A tryptophan on a helix of the target, a bacterial PIN domain-containing protein, offered its broad aromatic face among a mixture of hydrophobic and charged neighbors. A nanobody was designed against this surface and then varied, with each trial made from and compared with the best design so far, called the reference. Nothing was measured in a laboratory: all structures and effects came from computational prediction.

Target sequence: MNNFPNYVLDTNIFVSALLFKNSQPRQALDKARHQGNILMSQAIWQEIIQVLARPKFEKYVTAIERDLFLGWLAESVNFIEISKTIVACRDAKDDKFLELAVNGDAELIVSGDEDLLILNPFQEIAIVTVRQFLEME

Starting nanobody: EVQLVESGGGLVQPGGSLRLSCAASGGTISSDVMGWFRQAPGKEREFVAAIMVDFSYAAYADSVKGRFTISADNSKNTAYLQMNSLKPEDTAVYYCAKLSFGGSFDWGQGTLVTVSS

Co-folded model of the target and the binder:
Amino acid sequence: MNNFPNYVLDTNIFVSALLFKNSQPRQALDKARHQGNILMSQAIWQEIIQVLARPKFEKYVTAIERDLFLGWLAESVNFIEISKTIVACRDAKDDKFLELAVNGDAELIVSGDEDLLILNPFQEIAIVTVRQFLEME
Amino acid sequence: EVQLVESGGGLVQPGGSLRLSCAASGGTISSDVMGWFRQAPGKEREFVAAIMVDFSYAAYADSVKGRFTISADNSKNTAYLQMNSLKPEDTAVYYCAKLSFGGSFDWGQGTLVTVSS
Repeated sequence: MNNFPNYVLDTNIFVSALLFKNSQPRQALDKARHQGNILMSQAIWQEIIQVLARPKFEKYVTAIERDLFLGWLAESVNFIEISKTIVACRDAKDDKFLELAVNGDAELIVSGDEDLLILNPFQEIAIVTVRQFLEME
Repeated sequence: EVQLVESGGGLVQPGGSLRLSCAASGGTISSDVMGWFRQAPGKEREFVAAIMVDFSYAAYADSVKGRFTISADNSKNTAYLQMNSLKPEDTAVYYCAKLSFGGSFDWGQGTLVTVSS
């Protein structure tokens, strides 16, 4: 076991980090990649791609910027195979973050989603906001 | 307003090397995507390479992959394109670009690279 913590970030953190370079989500991405291992699953990866493909983002980010970010992200994260299914969230779409965290032995999940935050802690995995994560040592 | 000034172009024999520089002024490049594009006579401007400076992550057109390297030096506010194993088809005017929020580009004036046998 390495000494670096495993982190799960929700989809919106990645999207906001690309769109807003001086934002708290960008700071959270930077903290996570410098202090630990960012976990990723195929389901969350596909959601990031689908969100960034939406036409409303074309006026904020070029295809070149998006493709560079996705290329970097794919090389920077630890992809985890999901073998254990989790059914716990009020919105079933959010179960994938719990699944990643459990299957990847995450220390914490960073999210602004109230449906995830209400489950804190989940099986001893902390679920914190972006602000809380940035304030942690 | 960011201003980009390219340098380093010239005449070189096939198989040779050149390093292009793109000095930025009027703003930092540290949180930007910097790119190189080229335009041969009678052709459209085409993508060559780009770098996300703060992540030090680069991508290349297939035609230059393995031969060209884009880099950036934040202390000099400068992006570079190292071009190795040059071929006659690399002959073009090379343009530095800064990709701005909102999808627009800031362009340099261009620097001519001629590769001739």

Residues were numbered sequentially along each chain, not by an antibody scheme. In the starting model, the binder's CDR2 loop lay against the tryptophan, target W72, and the nearby L68 and F69. CDR3 covered target Y60, T62, I64 and E65, while CDR1 reached target K21.

Trial 1 combined the substitutions D54E, A58L, G103I and F105Y. Binder D54 had formed a salt bridge with target R26, and F105 had rested on target I64; A58 had only grazed target L68, as G103 had target K59 and T62. The variant ranked lower than the starting design. It could not be placed reliably on the target, so the cause remained open, although a longer acid or the added bulk could have disturbed the fit.

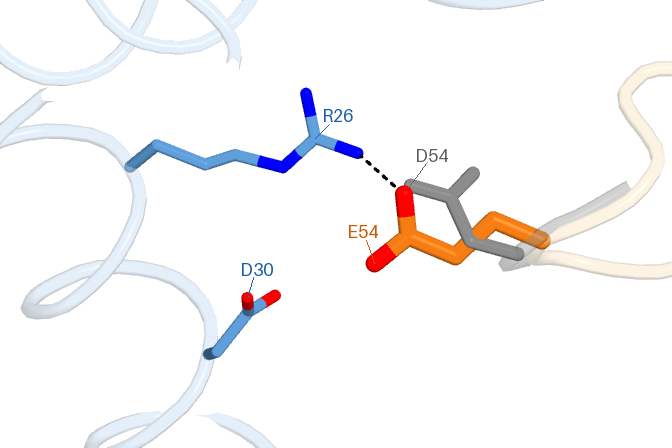
The D54E substitution, with the old side chain in gray, the new one in orange, and target R26 and D30 in blue. Only one of the repeated predictions is pictured each time, with dashes for its possible hydrogen bonds; the text goes by what most predictions agree on, which may be fewer bonds.

Trial 2 introduced S31D, F55L, L99I and F105Y. The backbone of binder S31 had hydrogen-bonded to target K21, and F55 had lain among target R26, R33, F69 and W72. Binder L99 had covered target T62, I64 and E65, sharing I64 with F105. Predicted affinity rose, and the variant became the reference. D31 and I99 kept their predecessors' contacts, the smaller L55 settled on target W72, and Y105 leaned on target T62. Binder D54 gained a salt bridge to target K21, and although F101 left target Y60, G102 formed a backbone-to-backbone hydrogen bond with that residue. The loops appeared to have reseated, but no single substitution could be credited.

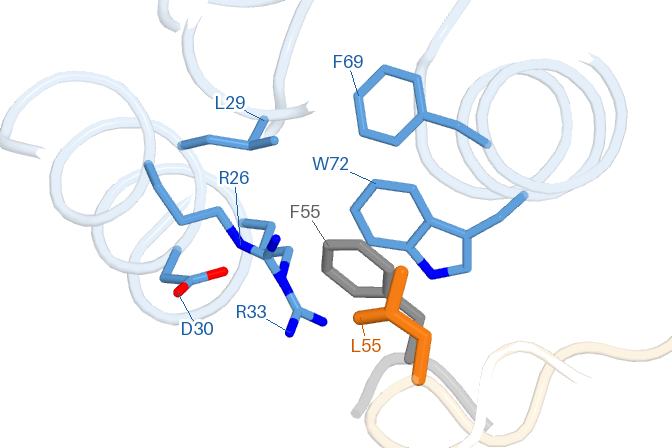
F55L among target R26, L29, D30, R33, F69 and W72.

Trial 3 made L55I, Y57M, A58V and F101M. Binder L55 had touched target W72, and A58 had brushed target L68. Binder Y57 had lain across target L68, G71, W72 and E75, hydrogen-bonding to E75 and the backbone of G71. F101 had contacted target L18, K21 and E65, with a hydrogen bond from its backbone to E65. Computed binding went down sharply, and no dependable pose emerged. Exchanging two well-engaged rings for flexible methionines was a plausible cause, though the other substitutions could have contributed.

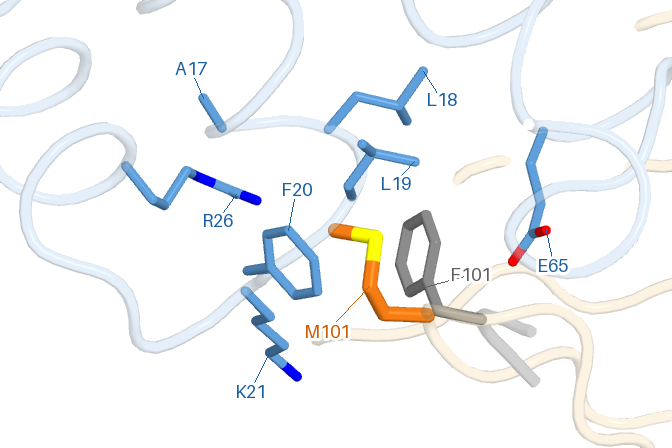
F101M beside target L18, L19, F20, K21 and E65.

Trial 4 paired Y57I with A59L, replacing the binder's tyrosine on the target helix and an alanine in faint contact with target L68. This design underperformed badly in silico, and its position on the target was uncertain. Isoleucine preserved hydrophobic character but offered neither a flat ring nor a hydroxyl, which may have mattered; crowding by the new leucine was also possible.

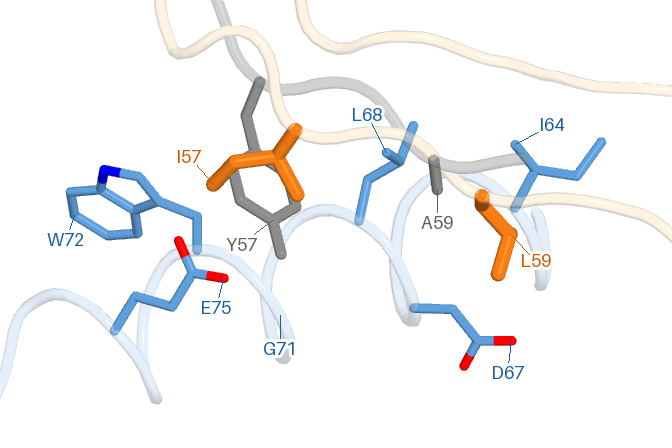
Y57I and A59L facing target I64, D67, L68, G71, W72 and E75.

Trial 5 tested D32I alone, at a CDR1 aspartate that had lightly touched target K21. The substitution was predicted to be harmful. Isoleucine made equally little contact with the lysine, and binder F101 even regained target Y60, so the contacts did not explain the result. A negative charge near K21 may have been useful without a direct salt bridge.

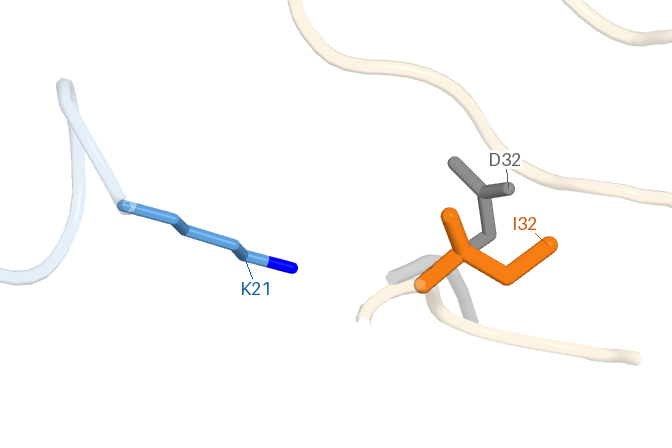
D32I next to target K21.

Trial 6 brought together D31Y and G102S. Both binder positions had made hydrogen bonds through their backbones, D31 to target K21 and G102 to target Y60. Predicted affinity fell. Both bonds disappeared, along with the salt bridge from binder D54 to target K21. Y31 merely skimmed target K21 and N22, and S102 did the same at target K59 and Y60. A side chain can alter where its backbone sits, and either larger residue might have done so here.

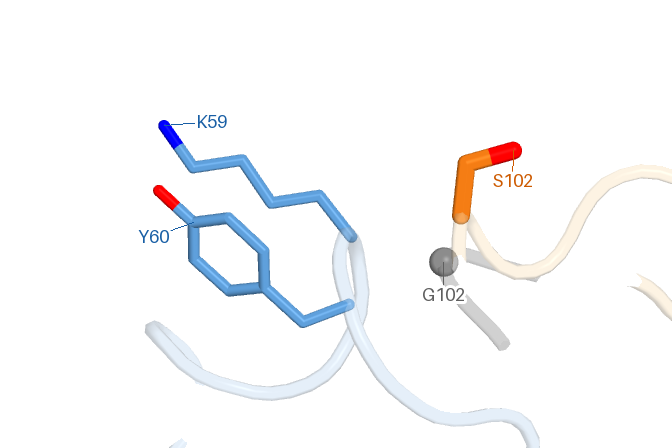
G102S alongside target K59 and Y60.

In trial 7 the substitutions were I51T and Y57D. Binder I51 had scarcely reached target L68, whereas Y57 had spanned the target helix from L68 to E75. The variant ranked far below the reference and had no trustworthy pose. Aspartate probably gave up the ring's packing while bringing a negative charge toward target E75, although its effect was not separated from that of I51T.

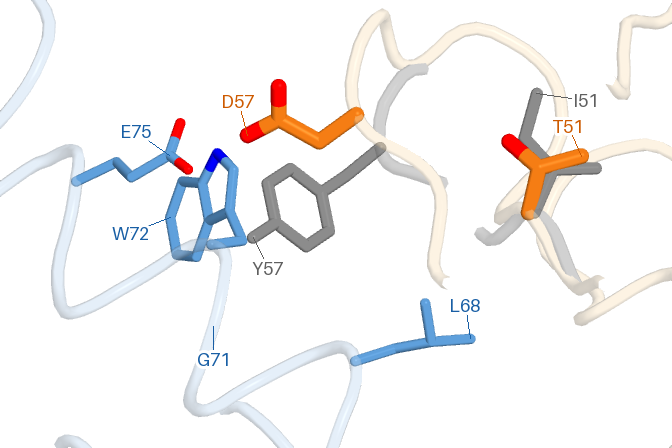
Y57D and I51T, laid onto the reference pose, with target L68, G71, W72 and E75.

Trial 8 comprised M52Q, A59N, F101E and G102I. Binder M52 had pressed against target L68 and F69, with A59 at the edge of L68. Binder F101 had met target L18, K21 and E65, and G102 had bonded to the backbone of target Y60. Together the substitutions underperformed in silico. Q52 and N59 both contacted target L68, but Q52 missed F69, and E101 and I102 made only glancing contacts. The bridge from binder D54 to target K21 also went. Losses in CDR3 may have outweighed anything gained at position 59.

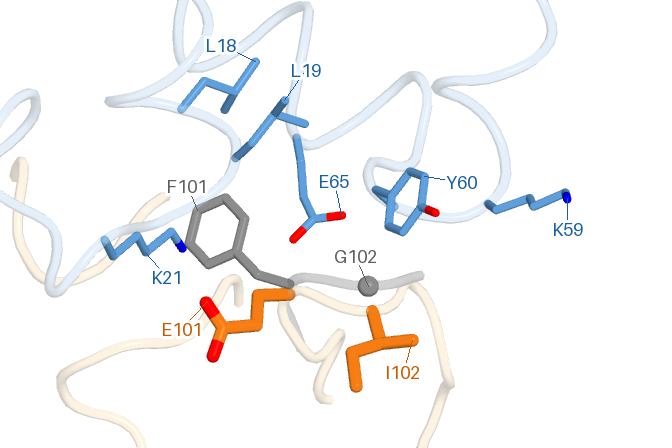
F101E and G102I near target L18, L19, K21, K59, Y60 and E65.

Trial 9 made only M52D, putting a short acid in place of the binder methionine that had touched target L68 and F69. Computed binding went up, and D52 was carried forward. The aspartate still contacted target L68 and formed a salt bridge with target K21, taking over that partner from binder D54. A position that had looked hydrophobic thus also lay within reach of a positive charge. The likely advantage was a division of labor, with D52 serving target K21 and D54 serving target R26.

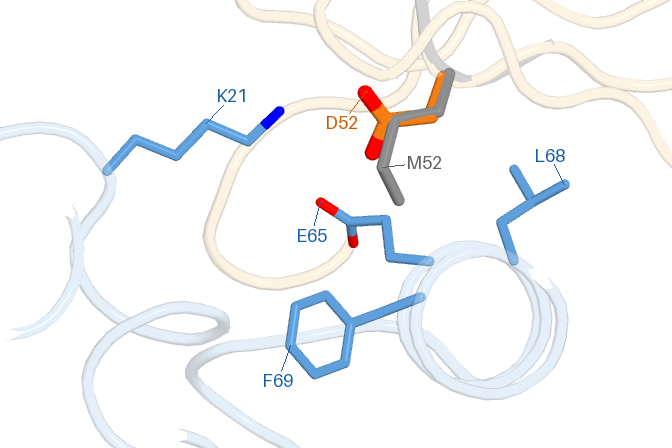
M52D with target K21, E65, L68 and F69.

Trial 10 applied D52N and G102D to this reference, altering the binder's new partner for target K21 and the glycine bonded to target Y60. Predicted affinity fell steeply. N52 stayed against target L68 but, being neutral, made no salt bridge, while D102 lost the backbone bond and hardly reached target K59. Binder F47 also parted from target I64, and I99 from target E65. The result fitted a need for charge at position 52, but it equally fitted a need for glycine at 102.

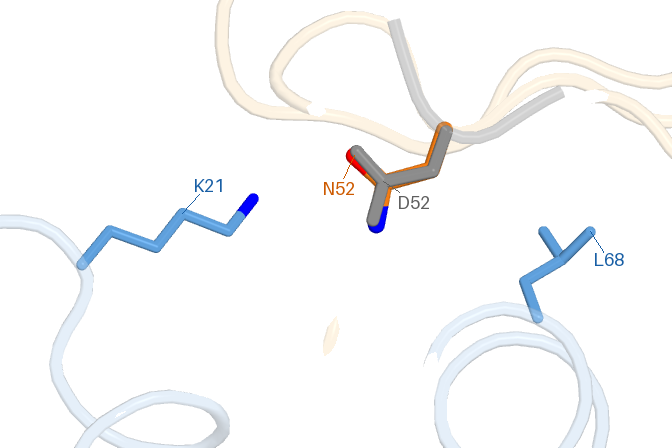
D52N beside target K21 and L68.

Trial 11 combined L55T and F101Y. Binder L55 had rested on target W72, and F101 by this stage lay against target L19 and F20. The pair ranked lower. T55 still touched W72 and Y101 shifted to target K21, but the unchanged binder Y57 lost its hydrogen bonds to target G71 and E75. Adding hydroxyls at these hydrophobic contacts seemed to have unsettled the fit beyond the substituted residues.

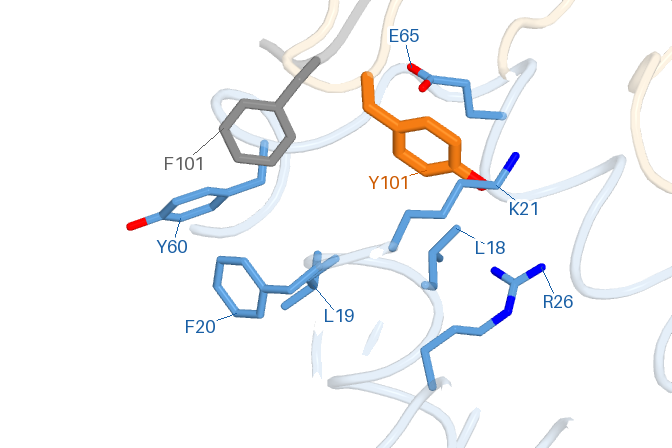
F101Y among target L18, L19, F20, K21, R26, Y60 and E65.

Trial 12 changed adjacent CDR3 residues with G103S and S104N. Binder G103 had just brushed target T62, and S104 had made no consistent contact. The variant outperformed the reference in silico and replaced it. S103 formed a hydrogen bond to the backbone of target E58, while N104 still had no lasting partner. A small polar residue reaching a new backbone site was the likelier explanation, but an effect of N104 on loop shape could not be excluded.

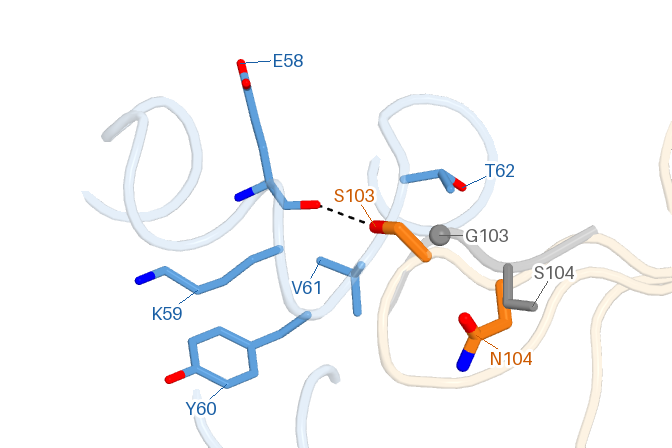
G103S and S104N along target E58, K59, Y60, V61 and T62.

Trial 13, Y105F, removed just the hydroxyl from the binder tyrosine lying on target T62, restoring the starting residue. This was predicted to be very harmful. The ring remained on T62, yet binder D52 lost its packing with target L68, F101 left target F20, and G102 lost its bond to target Y60. The hydroxyl may have helped orient CDR3, although it had no evident hydrogen-bond partner on the target. In hindsight, F105Y could well have contributed to the gain in trial 2.

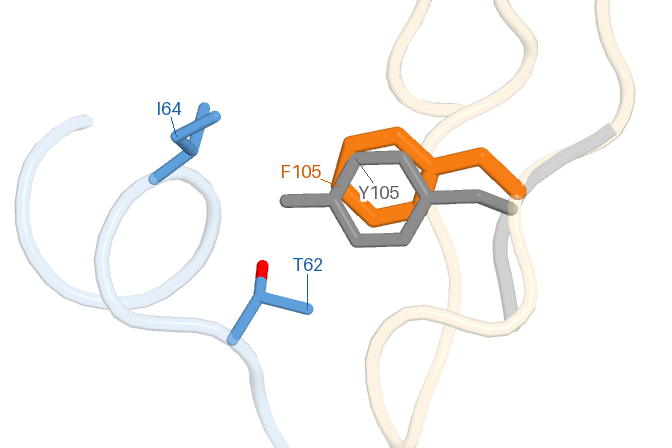
Y105F next to target T62 and I64.

Trial 14 made Y57G, deleting the binder side chain that had covered target L68, G71, W72 and E75 and hydrogen-bonded to that helix. Computed binding dropped a long way, leaving no reliable pose. Unlike the earlier substitutions at this position, this one stood alone, and it supported the view of Y57 as an anchor. Glycine might also have loosened CDR2, but loss of the tyrosine was the feature shared with the methionine, isoleucine and aspartate variants.

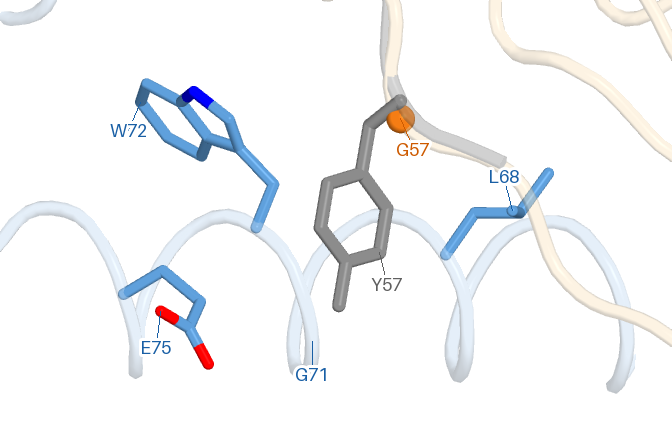
Y57G opposite target L68, G71, W72 and E75.

Trial 15 introduced I99P near the base of CDR3, where the isoleucine had fitted against target T62, I64 and E65. The design ranked much lower, and its contacts could not be assigned with confidence. Leucine and isoleucine had both occupied this patch, so proline probably either filled it poorly or distorted the loop through its constrained backbone and missing amide hydrogen.

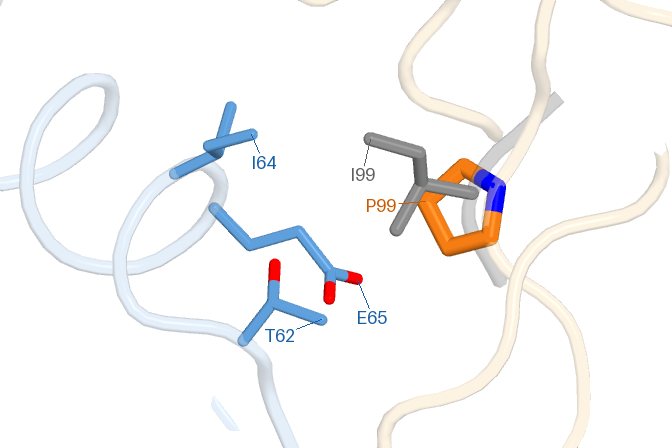
I99P, laid onto the reference pose, with target T62, I64 and E65.

Trial 16 examined G102N by itself, at the binder glycine whose backbone had paired with that of target Y60. Predicted affinity declined. The hydrogen bond survived, so the contacts offered no clear cause. Variants carrying serine, isoleucine or aspartate here had also ranked lower, albeit with other substitutions, suggesting that the loop favored glycine's small size or backbone freedom.

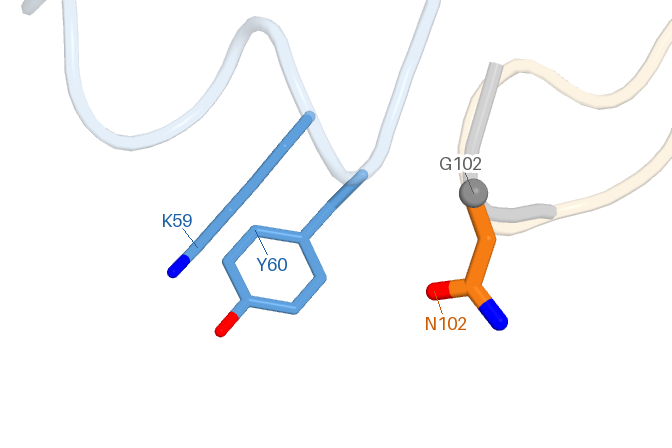
G102N beside target K59 and Y60.

Trial 17 joined I51V to Y105W. Binder I51 had been in marginal contact with target L68, and Y105 had leaned on target T62. The variant underperformed by a wide margin in silico. V51 remained peripheral, while W105 only grazed target T62 and I64. Binder F37 lost target I64, I99 lost target T62, and the salt bridge from D54 to target R26 broke. The larger ring may have displaced its neighbors, though a structural effect of I51V remained possible.

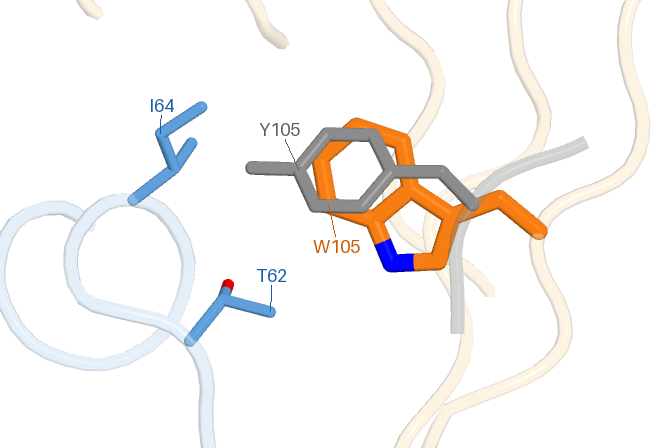
Y105W with target T62 and I64.

The best design overall was the one from trial 12, which ranked far higher than the start. It carried S31D, F55L, L99I and F105Y from trial 2, M52D from trial 9, and its own G103S and S104N, and its interface was predicted with confidence.

Final nanobody: EVQLVESGGGLVQPGGSLRLSCAASGGTISDDVMGWFRQAPGKEREFVAAIDVDLSYAAYADSVKGRFTISADNSKNTAYLQMNSLKPEDTAVYYCAKISFGSNYDWGQGTLVTVSS

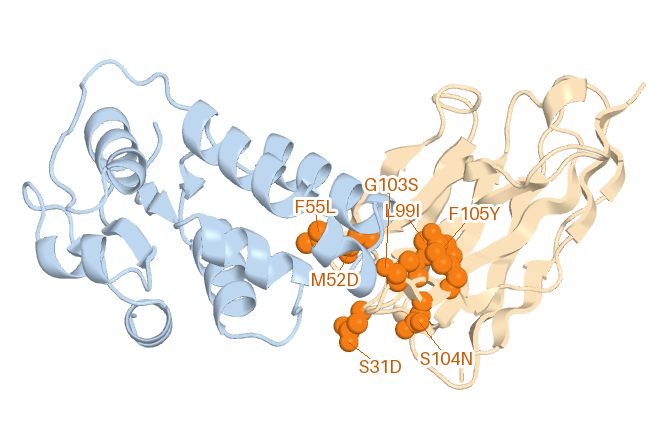
The whole final complex, with the target in pale blue, the binder in pale orange, and side chains that differ from the start as orange spheres.

Taken together, the predictions favored a hydrophobic center bordered by well-placed polar groups. In the binder's CDR2, they favored tyrosine at 57, lying along the target helix by W72 and hydrogen-bonding to G71 and E75, with leucine at 55 against target F69 and W72. Aspartates at binder positions 52 and 54 matched target K21 and R26, and aspartate was preferred to isoleucine at 32. Binder V33 covered target E65 and L68, while the framework residues F37 and F47 met target I64.

In CDR3, the preferred design had a branched aliphatic residue at 99 over target T62, I64 and E65, and phenylalanine at 101 against target F20 and Y60. Glycine at 102 and serine at 103 bonded to the target backbone, and tyrosine at 105 rested on target T62. The predictions argued most directly against removing the binder's Y57 side chain or Y105 hydroxyl, placing proline at 99, or enlarging G102. With less certainty, because the substitutions came in groups, they also disfavored neutralizing D52, replacing F101, or putting tryptophan at 105.